# Antibody substitutions against a DUF6504 domain-containing protein from Bacillota

Target sequence: MSRILNRPVDVTTGPDGRPAAFRFAGGRERVCAVLDTWMETGRWWEQEPELIAYRVETESGGVFELNFIPREQRWLLYKAYD

Starting Fv, with the heavy (H:) and light (L:) chains each numbered sequentially: VH: DVQLQESGPSLVKPSQTLSLTCSVTGDSVLSGLWSWIRKFPGNRLEYMGYVDHDGDIGYNPSLKSRISITRDTSKNQYYLDLNSVTTEDTATYYCANTLYFYWGQGTLVTVSA VL: DIVLTQSPATLSVTPGNSVSLSCRASQSVELNLHWYQQKSHESPRLLIKYAKTLASGIPSRFSGSGSGTDFTLSINSVETEDFGMYFCQQDYEENYTFGGGTKLEIK

All structures and binding outcomes here are in silico predictions, not measurements.

## Design 1: H:S31R

H:S31R, in CDR-H1, scored level with the starting design, which remained the incumbent. H:Ser31 had rested against the target's Glu40, and arginine did the same. Despite the opposite charges, no salt bridge appeared.

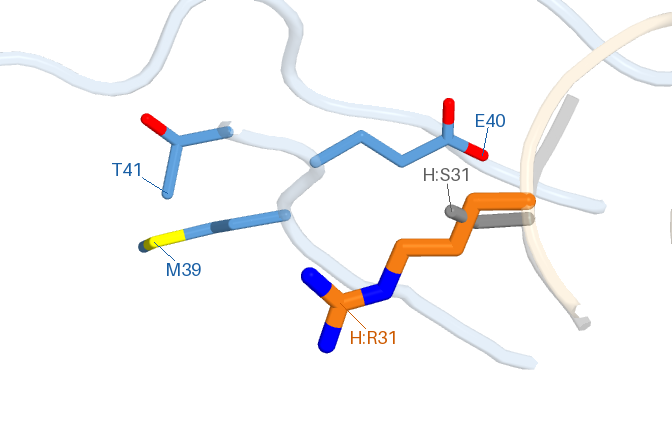
H:S31R beside the target's Met39, Glu40 and Thr41, with the old side chain gray, the new one orange and target residues blue. Throughout, dashed lines are the polar contacts of just the one model drawn; the description keeps to bonds found in a majority of the models.

## Design 2: L:T53D

The CDR-L2 substitution L:T53D outperformed the incumbent in silico and was carried forward. Threonine had made a hydrogen bond to the target's Arg74, whereas aspartate formed a salt bridge with it. Replacing a neutral partner with a complementary charge probably explained the gain.

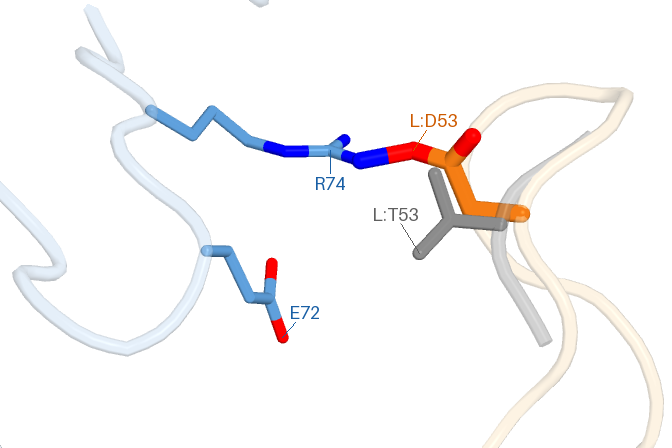
L:T53D with the target's Glu72 and Arg74.

## Design 3: L:Y92R

With L:Y92R in CDR-L3, the design scored far below the incumbent. L:Tyr92 had lain against the target's Arg7 and hydrogen-bonded to it through its own backbone. The variant could not be placed reliably, so its contacts were unknown. An aromatic ring is a good neighbor for arginine, and a second positive charge may have replaced that attraction with repulsion.

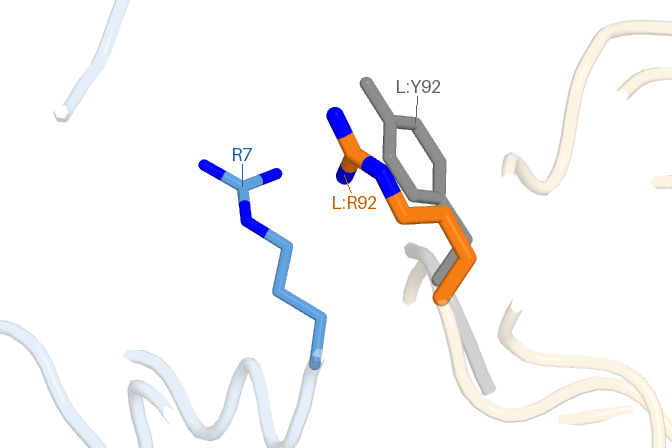
L:Y92R and the target's Arg7.

## Design 4: H:S31H and L:L31E

Combining H:S31H with L:L31E made no real difference in silico, and the pair was dropped. Histidine leaned on the target's Glu40 as serine had. In CDR-L1, leucine and glutamate both only grazed the target's Pro8, so neither position acquired a new partner.

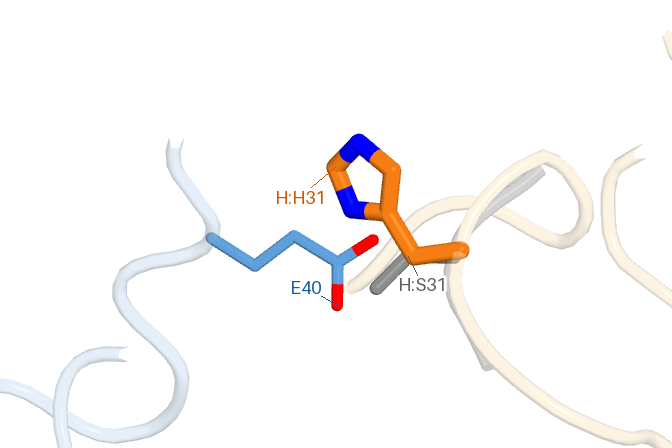
H:S31H next to the target's Glu40.

## Design 5: L:Y96R

L:Y96R, in CDR-L3, tied with the incumbent and was not kept. Tyrosine had made only glancing contact with the target's Ile4, and arginine got no more purchase on it.

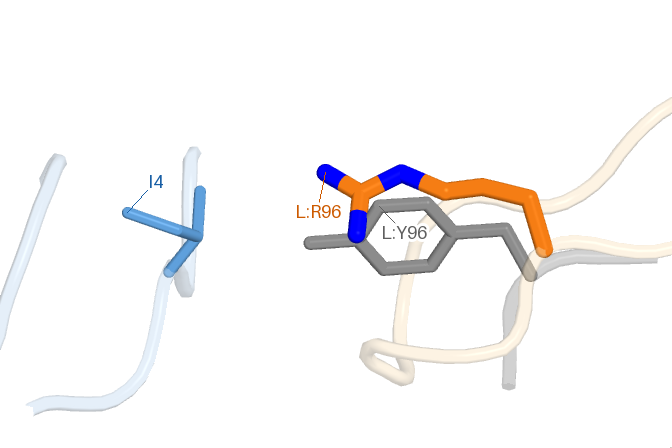
L:Y96R near the target's Ile4.

## Design 6: H:Y50H

The CDR-H2 substitution H:Y50H also scored about the same as the incumbent, which stayed in place. Both rings sat against the target's Ile4, suggesting that the smaller histidine supplied enough surface for this contact.

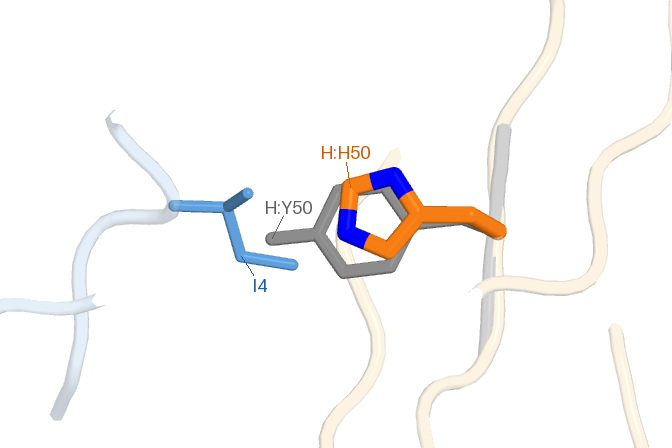
H:Y50H with the target's Ile4.

## Design 7: H:D54S and L:Y50E

Together, H:D54S and L:Y50E underperformed in silico by a wide margin, and no trustworthy pose emerged. In CDR-H2, H:Asp54 had formed salt bridges with the target's Arg55 and Lys79 and a hydrogen bond with Tyr81, despite lying near the like-charged Glu65. In CDR-L2, L:Tyr50 had hydrogen-bonded to the target's Asn6 while covering Pro8 and Leu76.

Serine cannot form salt bridges, and glutamate is a poor match for nonpolar surface. Either change could have been responsible.

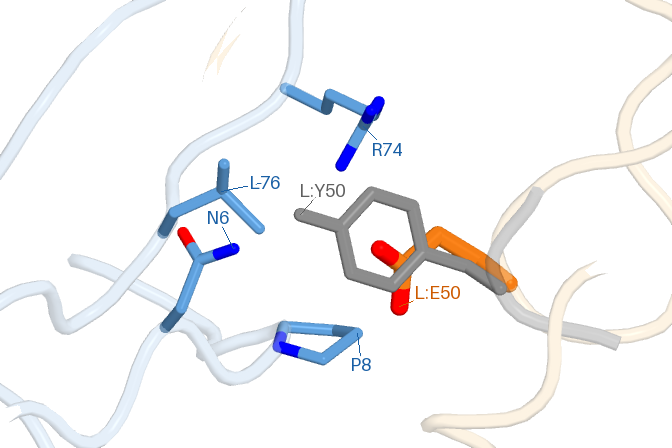
L:Y50E among the target's Asn6, Pro8, Arg74 and Leu76.

## Design 8: H:H53E and H:D56Y

The CDR-H2 pair H:H53E and H:D56Y scored far below the incumbent, again leaving the binding mode uncertain. H:His53 had nestled against the target's Trp38 and Tyr78 and hydrogen-bonded to Glu65. H:Asp56 had made a hydrogen bond to the target's Ser2 and a salt bridge to Lys79.

Glutamate would remove a ring and bring negative charge toward Glu65, while tyrosine would give up the salt bridge. Both were plausible costs, but they were not tested separately.

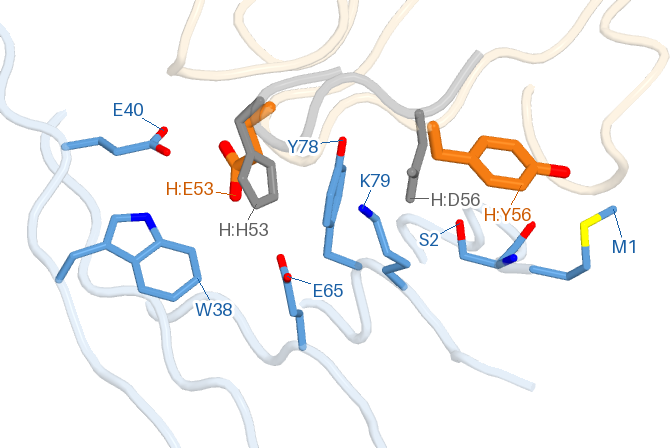
H:H53E and H:D56Y laid onto the earlier design's pose, with target residues including Ser2, Trp38, Glu65, Tyr78 and Lys79.

## Design 9: H:S31T

H:S31T neither outperformed nor underperformed the incumbent, and was set aside. Threonine touched the target's Glu40 just as serine had, and its extra methyl group brought no evident benefit.

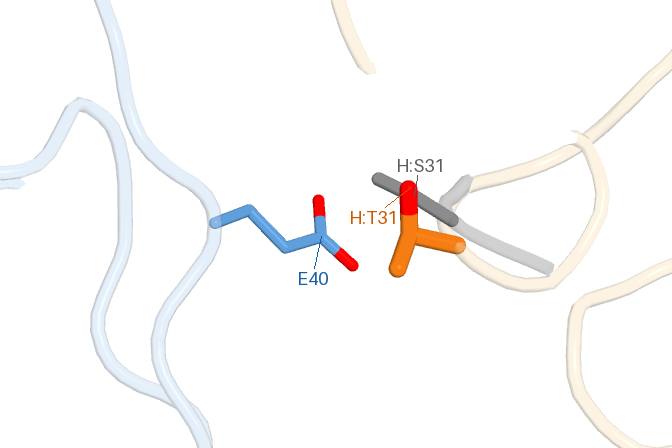
H:S31T beside the target's Glu40.

## Design 10: H:S31R

Retried with L:Asp53 now present, H:S31R again scored level and was not adopted. Like serine, arginine lay against the target's Glu40 without a salt bridge. Being near an opposite charge was evidently not enough to create one.

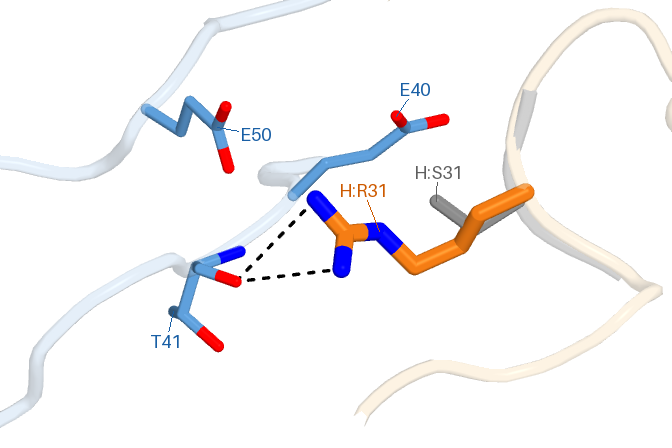
H:S31R with the target's Glu40, Thr41 and Glu50.

## Design 11: H:S31H and L:Y96R

Paired, H:S31H and L:Y96R scored above the incumbent, and both were carried forward. Their own contacts were much as before: H:His31 against the target's Glu40, and L:Arg96 just brushing its Ile4. Elsewhere, H:Asp52 gained a hydrogen bond to the target's Tyr78, and L:Glu94 gained one to the Ile4 backbone.

Neither substitution had helped in its earlier design. A small shift in the overall fit may have explained the gain, which could not be assigned to either one.

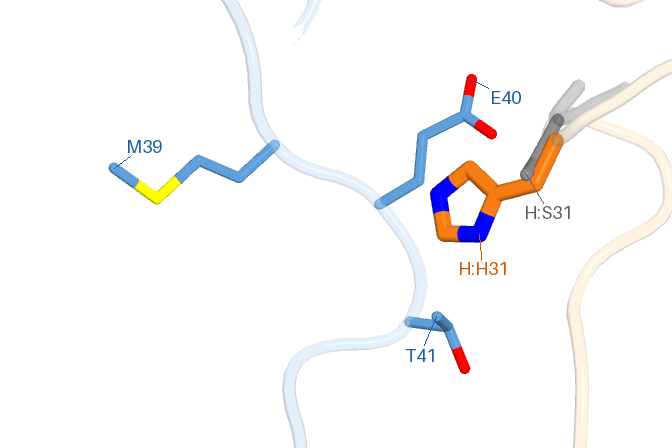
H:S31H alongside the target's Met39, Glu40 and Thr41.

## Design 12: H:D54R and L:E94T

The design carrying H:D54R and L:E94T underperformed the incumbent in silico. H:Arg54 lost aspartate's bonds to the target's Arg55, Lys79 and Tyr81, and put a positive charge near Arg55. In CDR-L3, L:Thr94 merely skimmed the target's Ile4, where glutamate had bonded to the backbone.

L:Asp91 gained a hydrogen bond to the target's Asn6, but H:Asp52 lost its bond to Tyr78. The charge reversal was a likely liability, although it was not isolated.

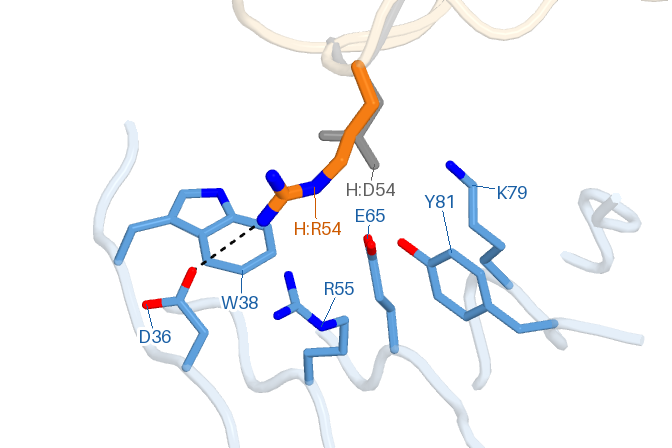
H:D54R amid target residues including Arg55, Glu65, Lys79 and Tyr81.

## Design 13: H:T98V and H:Y102P

In CDR-H3, H:T98V with H:Y102P scored below the incumbent. H:Thr98 had lightly touched the target's Asn6, and H:Tyr102 had hydrogen-bonded to its Glu50. Neither replacement kept a stable contact, and proline may also have altered the loop's shape.

New packing between H:Leu33 and the target's Tyr78, plus a hydrogen bond from L:Tyr50 to the Asn6 backbone, apparently did not compensate.

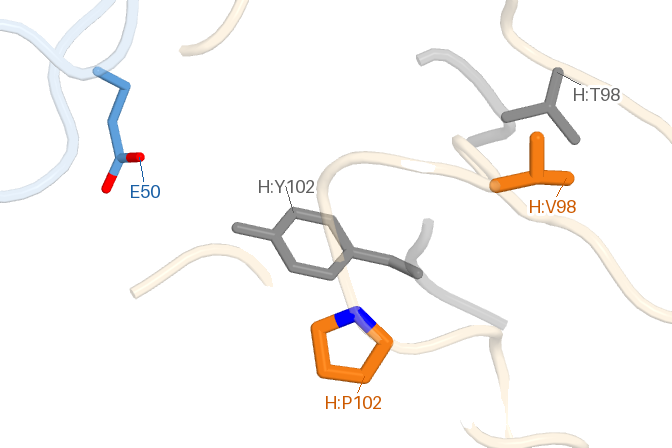
H:Y102P and H:T98V with the target's Glu50.

## Design 14: L:N32S

L:N32S, in CDR-L1, far outperformed the incumbent in silico and replaced it. Serine kept asparagine's hydrogen bond to the backbone of the target's Asn6 but no longer pressed against Arg7. Meanwhile, L:Tyr50 gained packing against Asn6, and L:Asp91 formed a backbone-to-backbone hydrogen bond with it.

H:Leu99 traded the target's Tyr78 for Leu51, and L:Glu94 lost its bond to the Ile4 backbone. The smaller side chain may have let the loop around Asn6 settle more closely into the light chain.

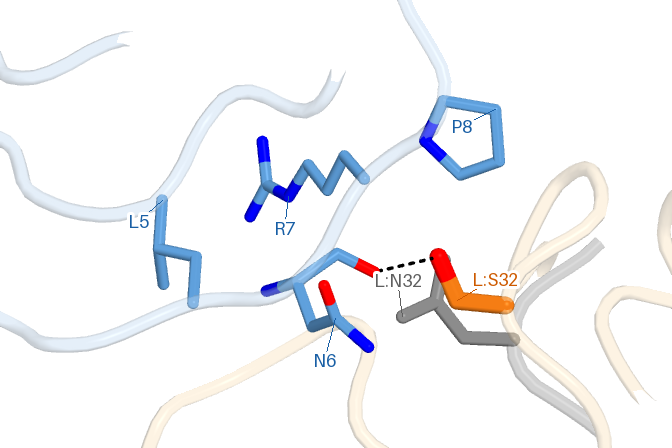
L:N32S beside the target's Leu5, Asn6, Arg7 and Pro8.

## Design 15: H:G26L and H:L30F

Two CDR-H1 substitutions, H:G26L and H:L30F, together scored below the incumbent. H:Leu26 lost glycine's faint contact with the target's Gly42, while H:Phe30 made fuller contact with Glu40 than leucine had. H:His31 gained packing on the target's Trp38 and a backbone hydrogen bond to Glu40.

However, H:His53 lost both its Trp38 contact and its bond to Glu65, and H:Leu99 switched from the target's Leu51 back to Tyr78. Added bulk in one loop may have disturbed more valuable contacts in the next.

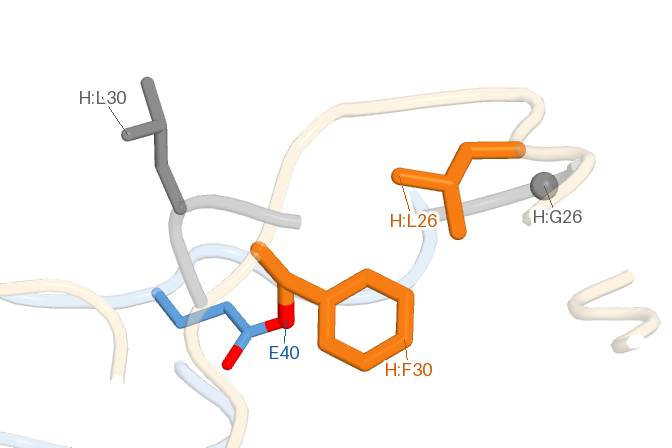
H:L30F and H:G26L near the target's Glu40, with the old binder laid onto the new pose.

## Design 16: H:L30S, H:W34R and H:I57T

The combination of H:L30S, H:W34R and H:I57T outperformed the incumbent in silico, and all three were kept. Serine, like leucine, only grazed the target's Glu40. Positions H:34 in CDR-H1 and H:57 in CDR-H2 had no lasting target contact before or after.

Elsewhere, H:Tyr50 gained a hydrogen bond to the target's Ile4 backbone and H:Leu99 regained Tyr78, while H:Asp52 lost its bond to Tyr78. The effect was probably indirect, and the contacts did not reveal which substitution mattered.

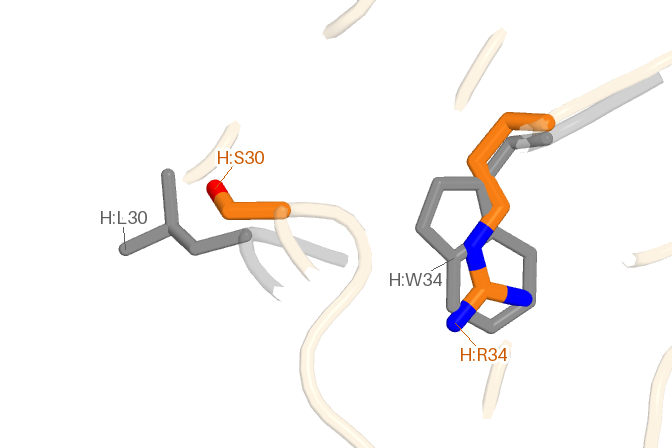
H:L30S and H:W34R, with no target residue close enough to be drawn.

## The final design

Design 16 was the best overall, scoring far above the start with a confidently predicted interface. It carried H:L30S, H:S31H, H:W34R, H:I57T, L:N32S, L:T53D and L:Y96R.

Final sequence: VH: DVQLQESGPSLVKPSQTLSLTCSVTGDSVSHGLRSWIRKFPGNRLEYMGYVDHDGDTGYNPSLKSRISITRDTSKNQYYLDLNSVTTEDTATYYCANTLYFYWGQGTLVTVSA VL: DIVLTQSPATLSVTPGNSVSLSCRASQSVELSLHWYQQKSHESPRLLIKYAKDLASGIPSRFSGSGSGTDFTLSINSVETEDFGMYFCQQDYEENRTFGGGTKLEIK

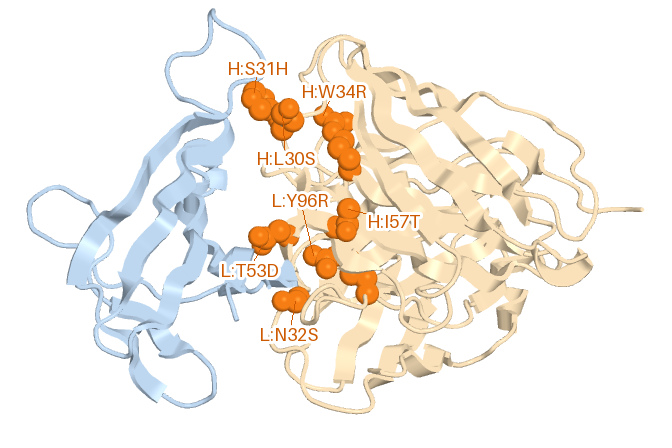
The final complex, with the target pale blue, the binder pale orange and side chains that differ from the start as orange spheres.

## What this target wants from a binder

The predictions favored acidic partners for the target's basic residues: H:Asp52, H:Asp54 and H:Asp56 around Lys79, with H:Asp54 also reaching Arg55, and L:Asp53 at Arg74. The framework residue L:Lys49 supplied the opposite pairing with the target's Glu72.

Along the target's Ile4 to Pro8 stretch, they favored a small hydrogen-bonding residue at L:32, with tyrosines retained at L:50 and L:92. L:Asp91, L:Arg96 and H:Tyr50 also bonded to this stretch's backbone in the final model. Rings and nonpolar side chains completed the interface: H:His53 against the target's Trp38 and Tyr78, and H:Leu99 and H:Tyr100 against Leu51. Position H:31 tolerated varied side chains.

The clearest thing to avoid was arginine at L:92, facing the target's Arg7. On the weaker evidence of paired substitutions, the predictions also disfavored removing the CDR-H2 acids, replacing H:His53 or L:Tyr50 with glutamate, putting proline at H:102, and adding bulk at H:26 and H:30.